# Sequence changes in a nanobody against an Arm DNA-binding domain-containing protein

The target was an Arm DNA-binding domain-containing protein from Bacteroidaceae, possibly shown as a single domain; the binder was a nanobody of 119 residues.

Target sequence: MKSTFRVLFFLKRDKVKKNGNMPIMARITIDGKLAQFNTKLEINPKNWSAKTGKVNGRGAEFTRMNEMLDSIKATLHRHYQTILERDSYVTAEKVRNVFLGKEEKAKTLLQVFSQHNEQYKRGEIYQYIDNYCYLCG

Starting nanobody: QVKLQESGGGLVQPGESLTLSCAVSVRITSDNLLGWYRQAPGKQREMVASIGGGGSTTYLDSVKGRFTVSRDNTKNTVKLQMNSLKPEDTAIYYCNAQIAEGNQIDDYWGQGTQVTVSS

Predicted starting complex, target first:
């Protein structure tokens, strides 16, 4: 059986924030059905490549943002495979909901850890890892 | 440029029906997410109904069972059948299309059509 799975990142261009940044959205497509969610990441459109669906700015902060996007895509793909294997059926909505449920737990743990963490960091950094929640390290 | 044109709004009594229609100026494909949003005075714009290329639909809870979204890719149209209308459905209704071109996805909006349900 042929099953298609695709993740695309794009900017929500009609929702410009006060600092000029636009939210980065994710679209999951499975067998022609769609689900979308807000990654909670944002970027100035000058540093975004629509062709690649990636950040194209120079520097460590942009490199890390691309690593976070890659991590999101990898995690979504793992959920897709796990659900398909378990249930013999998978929808984009299910993959999104599983990801958002685990991402909610990861945010809670990161909030606790950031209260105890004295490390200096620019911007917010989340690492989306299946079954894990910790700062990149 | 992509243009969306709504029609079918108007003034109706509670319990009556309206059909909104939206003509899209470009060919709509299975990669396009189409739908209807509404905005009442003093409130934020909210999604009412959406329909994907595979026919998958999503509805605002308060309109489920009363509203039906449909699309016709050969006529480049999306419709919203609104039955059992209530005064709280009064709003400007906007057609929305998310049109994908390669790795770009952009939202396009119509001008809006007024739906008024008298109390």
């Amino acid at each position: 059986m042929k099953s298609t799975f695709r993740v695309l990142f794009f900017l929500k261009r009609d929702k410009v924030k006060k600092n000029g940044n636009m939210p980065i959205m994710a679209r999951i497509t499975i067998d022609g059905k769609l689900a979308q969610f807000n990654t909670k990441l944002e970027i100035n459109p000058k540093n975004w490549s629509a062709k690649t669906g990636k950040v194209n700015g120079r520097g460590a902060e942009f490199t890390r943002m691309n690593e976070m996007l890659d991590s999101i895509k990898a995690t979504l793909h793992r959920h897709y495979q796990t659900i398909l294997e378990r249930d013999s059926y998978v929808t984009a909505e299910k993959v999104r909901n599983v990801f958002l449920g685990k991402e909610e737990k990861a945010k809670t743990l990161l909030q606790v850890f950031s209260q105890h963490n004295e490390q200096y960091k620019r911007g917010e950094i989340y690492q989306y890892i299946d079954n894990y929640c910790y700062l990149c390290g | 440029q992509v243009k969306l044109q709504e029609s079918g709004g108007g003034l109706v009594q509670p319990g009556e029906s309206l059909t909104l229609s939206c003509a899209v100026s470009v060919r709509i494909t299975s990669d396009n997410l189409l739908g209807w949003y509404r905005q009442a005075p003093g409130k934020q714009r909210e999604m009412v109904a959406s329909i994907g290329g595979g026919g998958s639909t999503t509805y605002l809870d308060s309109v489920k069972g009363r509203f039906t979204v449909s699309r016709d890719n050969t006529k480049n149209t999306v419709k919203l059948q609104m039955n059992s209308l209530k005064p709280e459905d009064t709003a400007i209704y906007y057609c929305n299309a998310q049109i994908a071109e390669g790795n770009q996805i952009d939202d396009y909006w119509g001008q809006g059509t007024q739906v008024t349900v008298s109390s």

Residues were numbered sequentially along each chain, not by an antibody scheme. Each effect reported here rests on an interface score from a structure prediction model, so structures and outcomes alike were computed, not measured.

## The site

The nanobody faced a strand surface of the target that combined hydrophobic residues (Leu8, Phe10, Leu34) with basic ones (Lys12, Arg27), bordered by loops containing Arg13, Asp14 and Lys51. In the starting model, binder Leu33 in CDR1 lay against target Leu34, while Asp31 hydrogen-bonded to target Arg27 through its backbone. CDR3 supplied most of the rest. Its Gln98 hydrogen-bonded to target Arg27 and Gln36, Ile105 sat on target Leu8, Phe10 and Arg27, and Asp106 and Asp107 formed salt bridges with target Arg13 and Lys12. All substitutions below are in the binder.

## A100E, E101R and D107E

All three substitutions lay in CDR3. Ala100 and Glu101 had no steady contact with the target. Asp107 paired with target Lys12 but also lay against Asp14, a like charge.

The mutant was predicted to stabilize the complex, and all three substitutions were carried forward. Glu100 formed salt bridges with target Arg6 and Arg27 and touched Leu8, Glu107 kept its bridge to Lys12, and Arg101 still had no steady contact. Asp106 lost its bridge to target Arg13. The added negative charge between two arginines probably helped, though the substitutions were not separated.

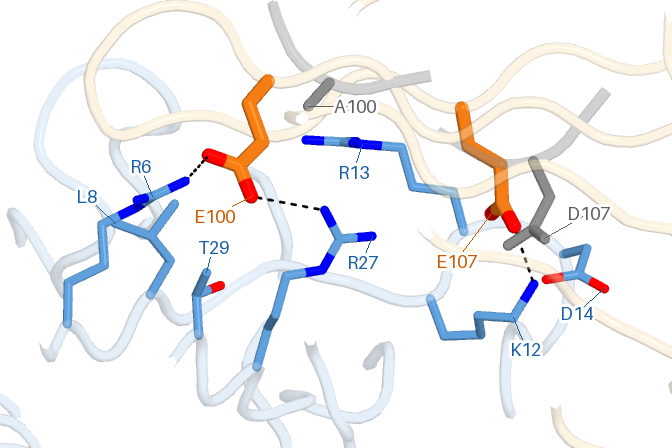
Close-up of D107E and A100E, with the old side chains in gray, the new ones in orange and target residues including Arg6, Lys12, Asp14 and Arg27 in blue. These views use one predicted model apiece and draw its polar contacts as dashes; a bond that most other predictions lack is treated as absent in the text.

## G53A, N103Q and I105L

Gly53 in CDR2 made no steady contact. In CDR3, Asn103 rested on target Thr52, and Ile105 covered target Leu8, Phe10 and Arg27.

This mutant was predicted to destabilize the complex strongly, and the parent was retained. The model did not settle on a reliable placement, so no new contacts could be read. Leucine is as hydrophobic as isoleucine but branched differently, so side-chain shape may have mattered at position 105.

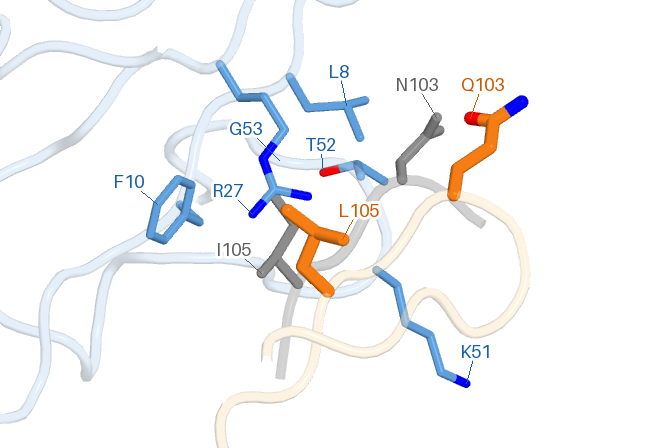
Close-up of I105L and N103Q, laid onto the parent's pose, near target residues Leu8, Phe10, Arg27 and Lys51.

## G54K and T58D

Both positions were in CDR2. Gly54 made only glancing contact with target Gly32 and Lys33, and Thr58 had no steady partner.

The complex was predicted to be stabilized, and both substitutions entered the parent. Lys54 now lay against target Gly32 and Lys33, and Asp58 formed a salt bridge with target Arg96. Elsewhere, Tyr37 came to rest on target Lys12, and the Ser56 side chain hydrogen-bonded to the backbone of target Leu34. The new pairing of opposite charges at Asp58 is a plausible source of the gain, but the mutant did not isolate it.

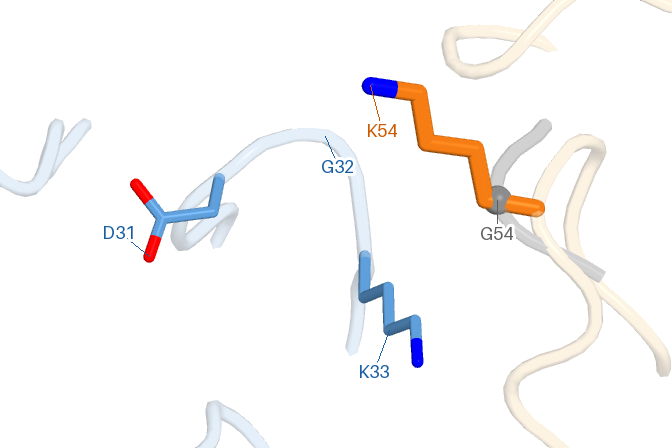
Close-up of G54K beside target residues Asp31, Gly32 and Lys33.

## L33H, K54Y and N103M

Leu33 in CDR1 packed against target Leu34 and Gln36. Lys54 covered target Gly32 and Lys33, while Asn103 touched target Leu8 and its side chain hydrogen-bonded to the backbone of Lys51.

A large destabilization was predicted, and none of the substitutions was kept. The modelled interface was too uncertain to show what the new residues touched. Histidine is more polar than leucine, which may have suited the contact with target Leu34 poorly.

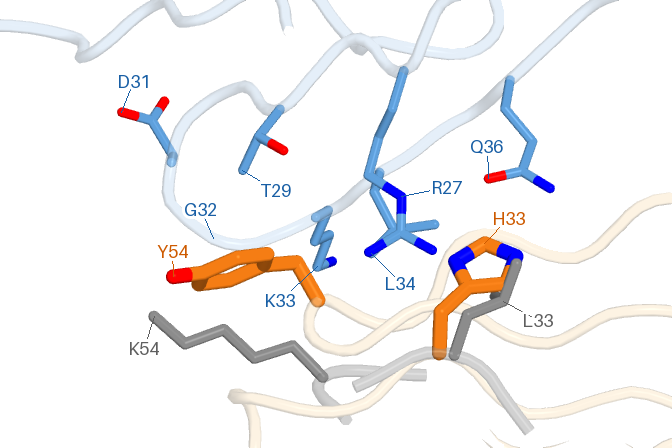
Close-up of K54Y and L33H, laid onto the parent's pose, near target residues Gly32, Lys33, Leu34 and Gln36.

## L33W and I105T

Here the two hydrophobic contacts were changed together: Leu33, against target Leu34 and Gln36, and Ile105, against target Phe10 and Arg27.

The mutant was predicted to destabilize the complex by a wide margin, so the parent stood. No dependable arrangement emerged from the model. Threonine is smaller and more polar than isoleucine and probably covered target Phe10 less well, although the bulk of Trp33 could equally have contributed.

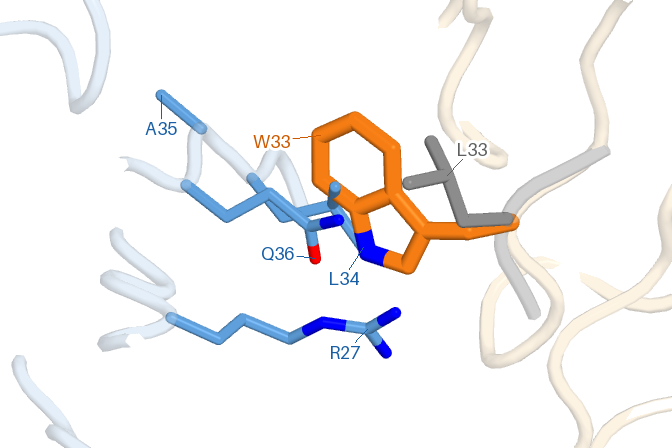
Close-up of L33W, laid onto the parent's pose, near target residues Arg27, Leu34, Ala35 and Gln36.

## S56I and E100D

The side chain of Ser56 in CDR2 hydrogen-bonded to the backbone of target Leu34. Glu100 bridged target Arg6 and Arg27 and touched Leu8.

The pair was predicted to destabilize the complex, plainly but not drastically, and was not carried forward. Ile56 lay on target Lys33 in place of the hydrogen bond. Asp100 kept its salt bridge with target Arg6 but lost Arg27 and Leu8. The backbone of Gly102 gained a hydrogen bond to Arg6, while Asn103 left Leu8. Aspartate has the same charge as glutamate on a shorter side chain, which may explain the reduced contact at position 100.

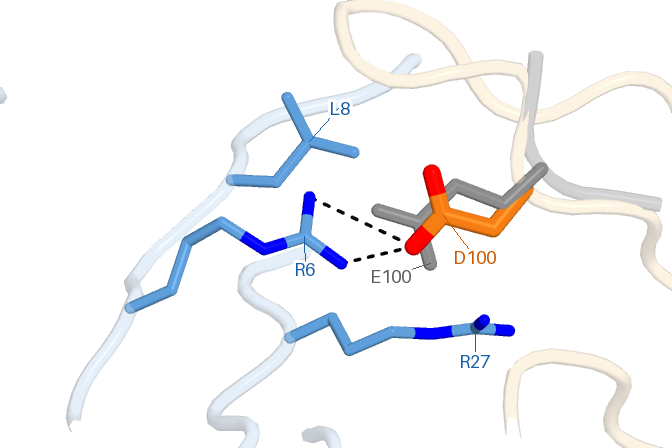
Close-up of E100D with target residues Arg6, Leu8 and Arg27.

## K54G and Q98E

K54G restored the starting residue at a position where lysine covered target Gly32 and Lys33. Gln98 in CDR3 hydrogen-bonded to target Arg27 and Gln36.

The prediction was a strong destabilization, and the parent was unchanged. The new interface could not be modelled with confidence. The earlier contacts did not explain this result, since a negative charge near target Arg27 might have been expected to be favorable.

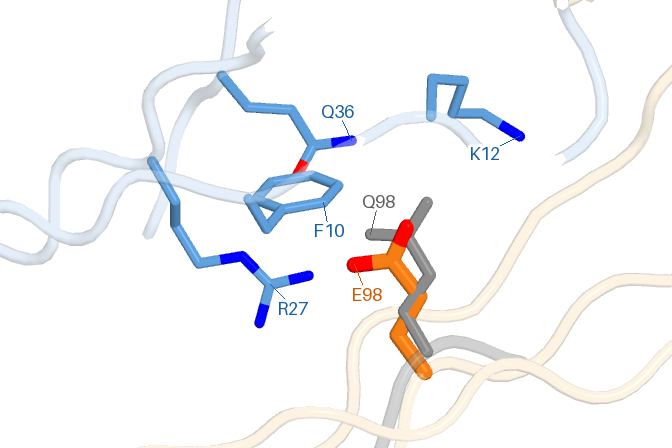
Close-up of Q98E, laid onto the parent's pose, near target residues Phe10, Lys12, Arg27 and Gln36.

## D58E, Q104V and E107W

Asp58 formed the salt bridge with target Arg96, Gln104 in CDR3 rested on target Ala50, and Glu107 paired with target Lys12 close to the like-charged Asp14.

Together these substitutions were predicted to destabilize the complex severely, and the parent was kept. The model gave no trustworthy placement for the new side chains. Tryptophan has no charge to offer target Lys12, which may have accounted for part of the loss.

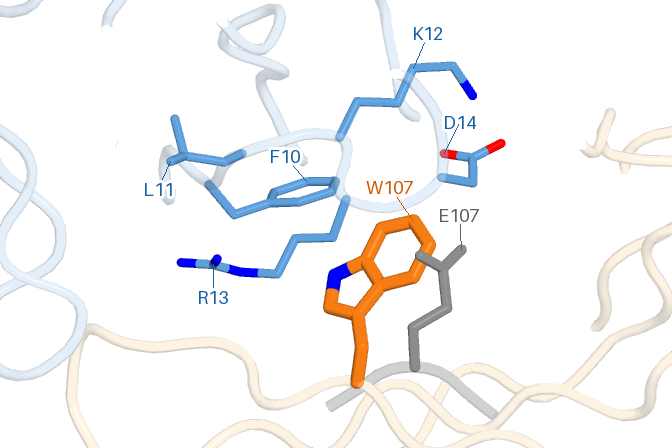
Close-up of E107W with target residues Phe10, Lys12, Arg13 and Asp14.

## S56G and E107L

S56G removed the side chain that hydrogen-bonded to the backbone of target Leu34. E107L replaced the acid paired with target Lys12.

The mutant was predicted to be far less stable in complex than the parent, which was retained. Its contacts could not be assigned reliably. Leucine, being uncharged, could not have preserved the salt bridge with Lys12, a likely but unseparated contribution.

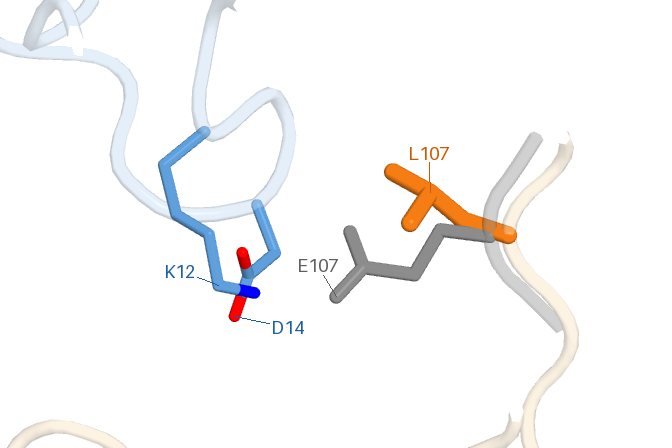
Close-up of E107L, laid onto the parent's pose, near target residues Lys12 and Asp14.

## I28L, G53S and K54G

Ile28 in CDR1 and Gly53 in CDR2 had no steady contacts with the target. Lys54 lay against target Gly32 and Lys33.

This combination was predicted to stabilize the complex, and all three substitutions joined the parent. Leu28 and Ser53 still made no steady contact, and Gly54 only grazed target Gly32 and Lys33. Removing a positive charge from beside target Lys33 may have helped, but the contacts alone did not account for the gain.

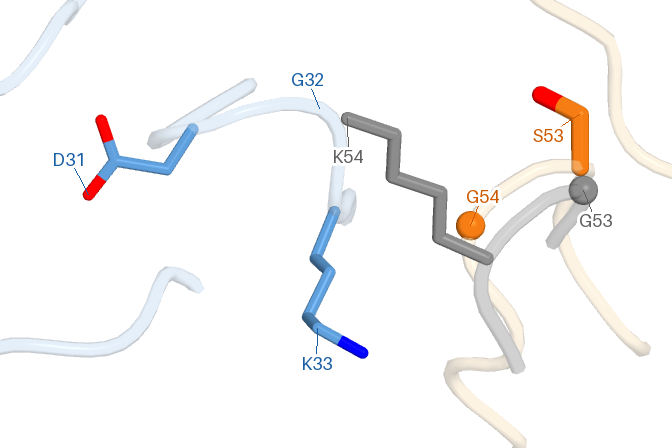
Close-up of K54G and G53S near target residues Asp31, Gly32 and Lys33.

## L33Q, G54E and Q104A

Leu33 packed against target Leu34 and Gln36, Gly54 grazed target Gly32 and Lys33, and Gln104 sat on target Ala50.

A large destabilization was predicted, and the parent was not replaced. Gln33 kept its contact with target Leu34 but lost Gln36, Glu54 had no steady partner, and Ala104 shifted to target Lys51. Ser56 lost its hydrogen bond to the Leu34 backbone, and Asp58 lost its salt bridge with Arg96. The greater polarity of glutamine at position 33 may have weakened the modelled hydrophobic contact.

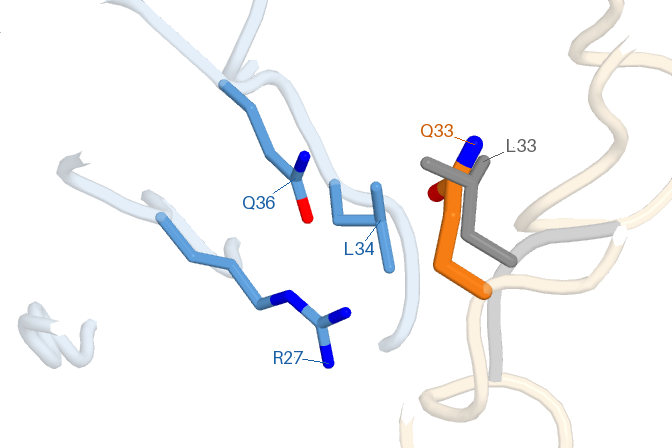
Close-up of L33Q with target residues Arg27, Leu34 and Gln36.

## D31G, L33I and I105P

In this parent, Asp31 formed a salt bridge with target Arg6. Leu33 contacted target Leu34 and Gln36, and Ile105 covered target Leu8, Phe10 and Arg27.

The complex was predicted to be strongly destabilized, and the parent remained in place. No clear binding arrangement was recovered. Glycine could not supply the negative charge that had faced target Arg6, one probable factor among the three substitutions.

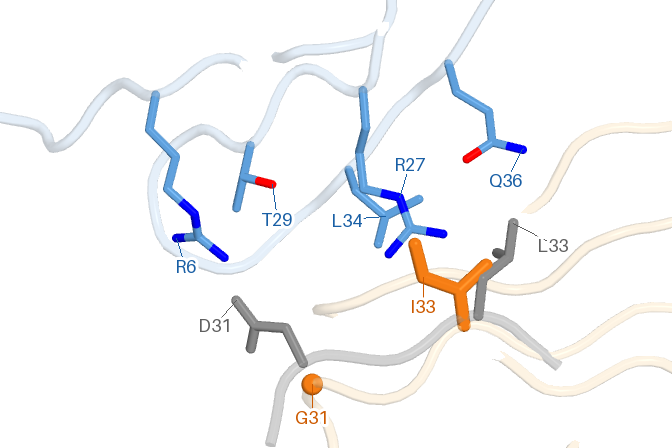
Close-up of L33I and D31G, laid onto the parent's pose, near target residues Arg6, Arg27, Leu34 and Gln36.

## Q98W, E100D and Q104W

Gln98 touched target Phe10 and hydrogen-bonded to Arg27 and Gln36. Glu100 bridged target Arg6 and Arg27 and contacted Leu8, and Gln104 rested on target Ala50.

The mutant was predicted to destabilize the complex heavily, and its substitutions were dropped. The modelled positions were too unsure to interpret. Two tryptophans are much bulkier than the glutamines they replaced and may not have fitted the same spaces.

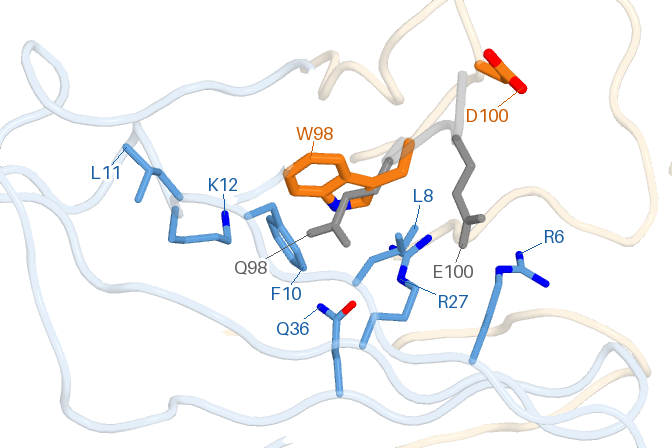
Close-up of Q98W and E100D, laid onto the parent's pose, near target residues Arg6, Leu8, Phe10, Arg27 and Gln36.

## D31T, L33G and E107R

These substitutions affected the salt bridge of Asp31 with target Arg6, the packing of Leu33 on target Leu34 and Gln36, and the salt bridge of Glu107 with target Lys12.

The predicted effect was again a large destabilization, and the parent was retained. The model offered no firm view of the new contacts. Arg107 would have placed a positive charge near target Lys12, a likely source of repulsion.

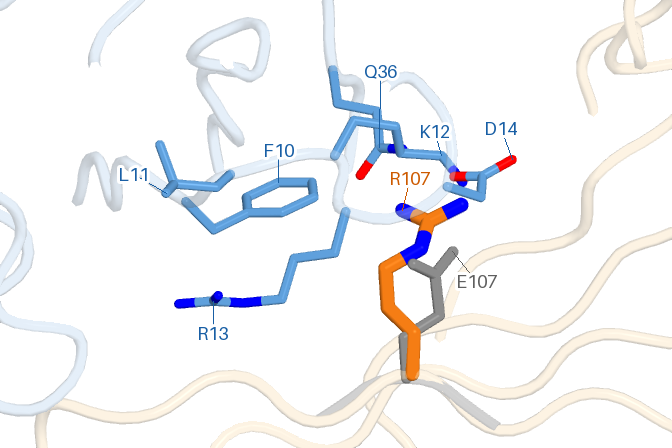
Close-up of E107R, laid onto the parent's pose, near target residues Lys12, Arg13, Asp14 and Gln36.

## D31Y, G54D and S56G

Asp31 paired with target Arg6, Gly54 grazed target Gly32 and Lys33, and the Ser56 side chain hydrogen-bonded to the backbone of target Leu34.

The three together were predicted to destabilize the complex strongly, and the parent was left as it was. The new contacts remained unresolved. Tyrosine lacks the negative charge of aspartate, so the pairing with Arg6 was probably lost.

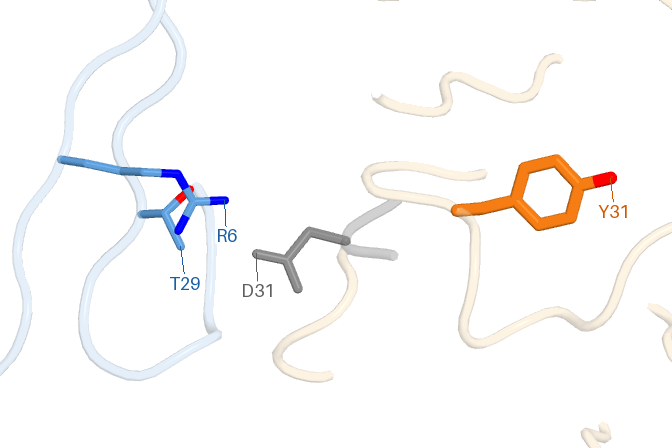
Close-up of D31Y, laid onto the parent's pose, near target residues Arg6 and Thr29.

## Q98E, I105V and E107D

Gln98 contacted target Phe10, Arg27 and Gln36, and Ile105 covered target Leu8, Phe10 and Arg27. Glu107 paired with target Lys12; E107D restored the starting residue.

This mutant was predicted to destabilize the complex by a large margin, and nothing was carried forward. The placement was not dependable. All three substitutions were modest in size, and the parent's contacts gave no clear reason for so large an effect.

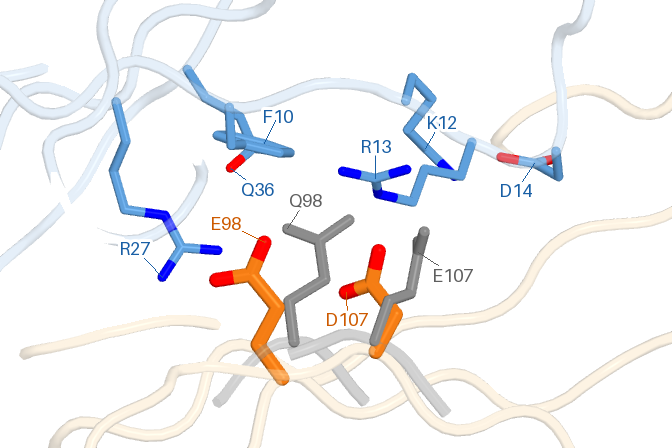
Close-up of Q98E and E107D, laid onto the parent's pose, near target residues Lys12, Asp14, Arg27 and Gln36.

## E100D and N103Y

Glu100 bridged target Arg6 and Arg27 and touched Leu8, which Asn103 also contacted.

A strong destabilization was predicted, and the parent was kept. The model did not define the altered interface. Asp100 had accompanied a smaller predicted loss alongside S56I, so the bulk of Tyr103 is a plausible suspect, though not an isolated one.

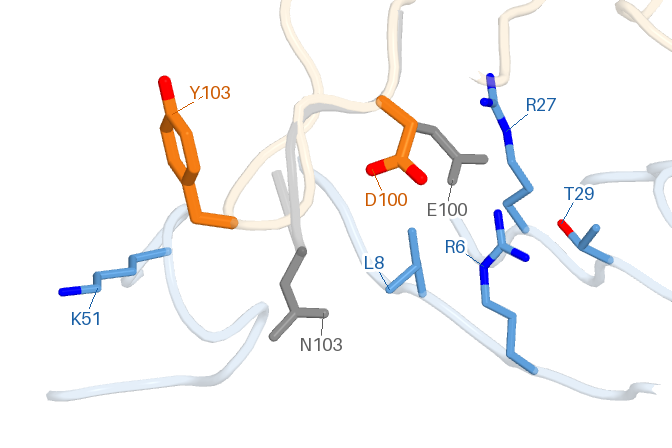
Close-up of E100D and N103Y, laid onto the parent's pose, near target residues Arg6, Leu8, Arg27 and Lys51.

## The overall best design

The best design was the I28L, G53S and K54G mutant. Relative to the starting nanobody it carried I28L, G53S, T58D, A100E, E101R and D107E, with Gly54 back in place. It was predicted to stabilize the complex greatly compared with the start, and its modelled interface was confident.

Best nanobody: QVKLQESGGGLVQPGESLTLSCAVSVRLTSDNLLGWYRQAPGKQREMVASIGSGGSTDYLDSVKGRFTVSRDNTKNTVKLQMNSLKPEDTAIYYCNAQIERGNQIDEYWGQGTQVTVSS

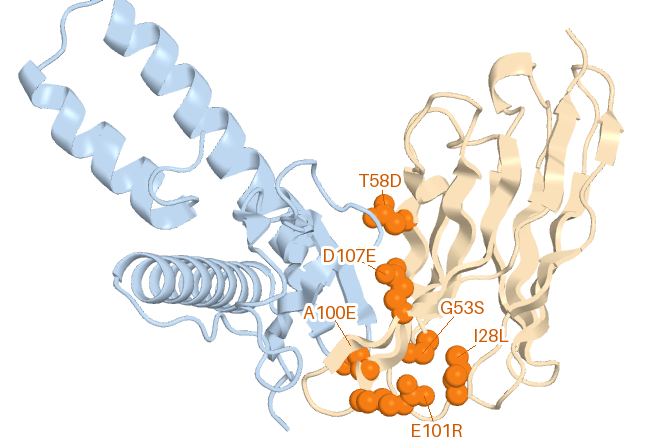
The whole complex, with the target in pale blue, the nanobody in pale orange and the side chains that differ from the start as orange spheres.

## What this target wants from a binder

The predictions favor acidic side chains opposite the target's basic residues: Asp31 for Arg6, Asp58 for Arg96, Glu100 for Arg6 and Arg27, and Glu107 for Lys12. At position 100, glutamate looked preferable to the shorter aspartate. At position 107, every replacement of glutamate accompanied a large predicted loss, always with other substitutions present.

They also favor hydrophobic side chains of a particular shape at two positions: leucine at 33, against target Leu34 and Gln36, and isoleucine at 105, against target Leu8, Phe10 and Arg27. Polar, bulky and even closely related replacements all appeared in strongly destabilized mutants, but never alone.

Polar residues suit the remaining contacts: Gln98 at target Arg27 and Gln36, Ser56 at the Leu34 backbone, Asn103 near Leu8 and Gln104 on Ala50. Position 54 is less clear, since both lysine and glycine occurred in improved designs, though the best one has glycine.

What the predictions advise against is removing or reversing the acidic charges, enlarging the CDR3 polar residues, and changing several contact residues at once. Because no substitution was tested alone, each of these preferences remains provisional.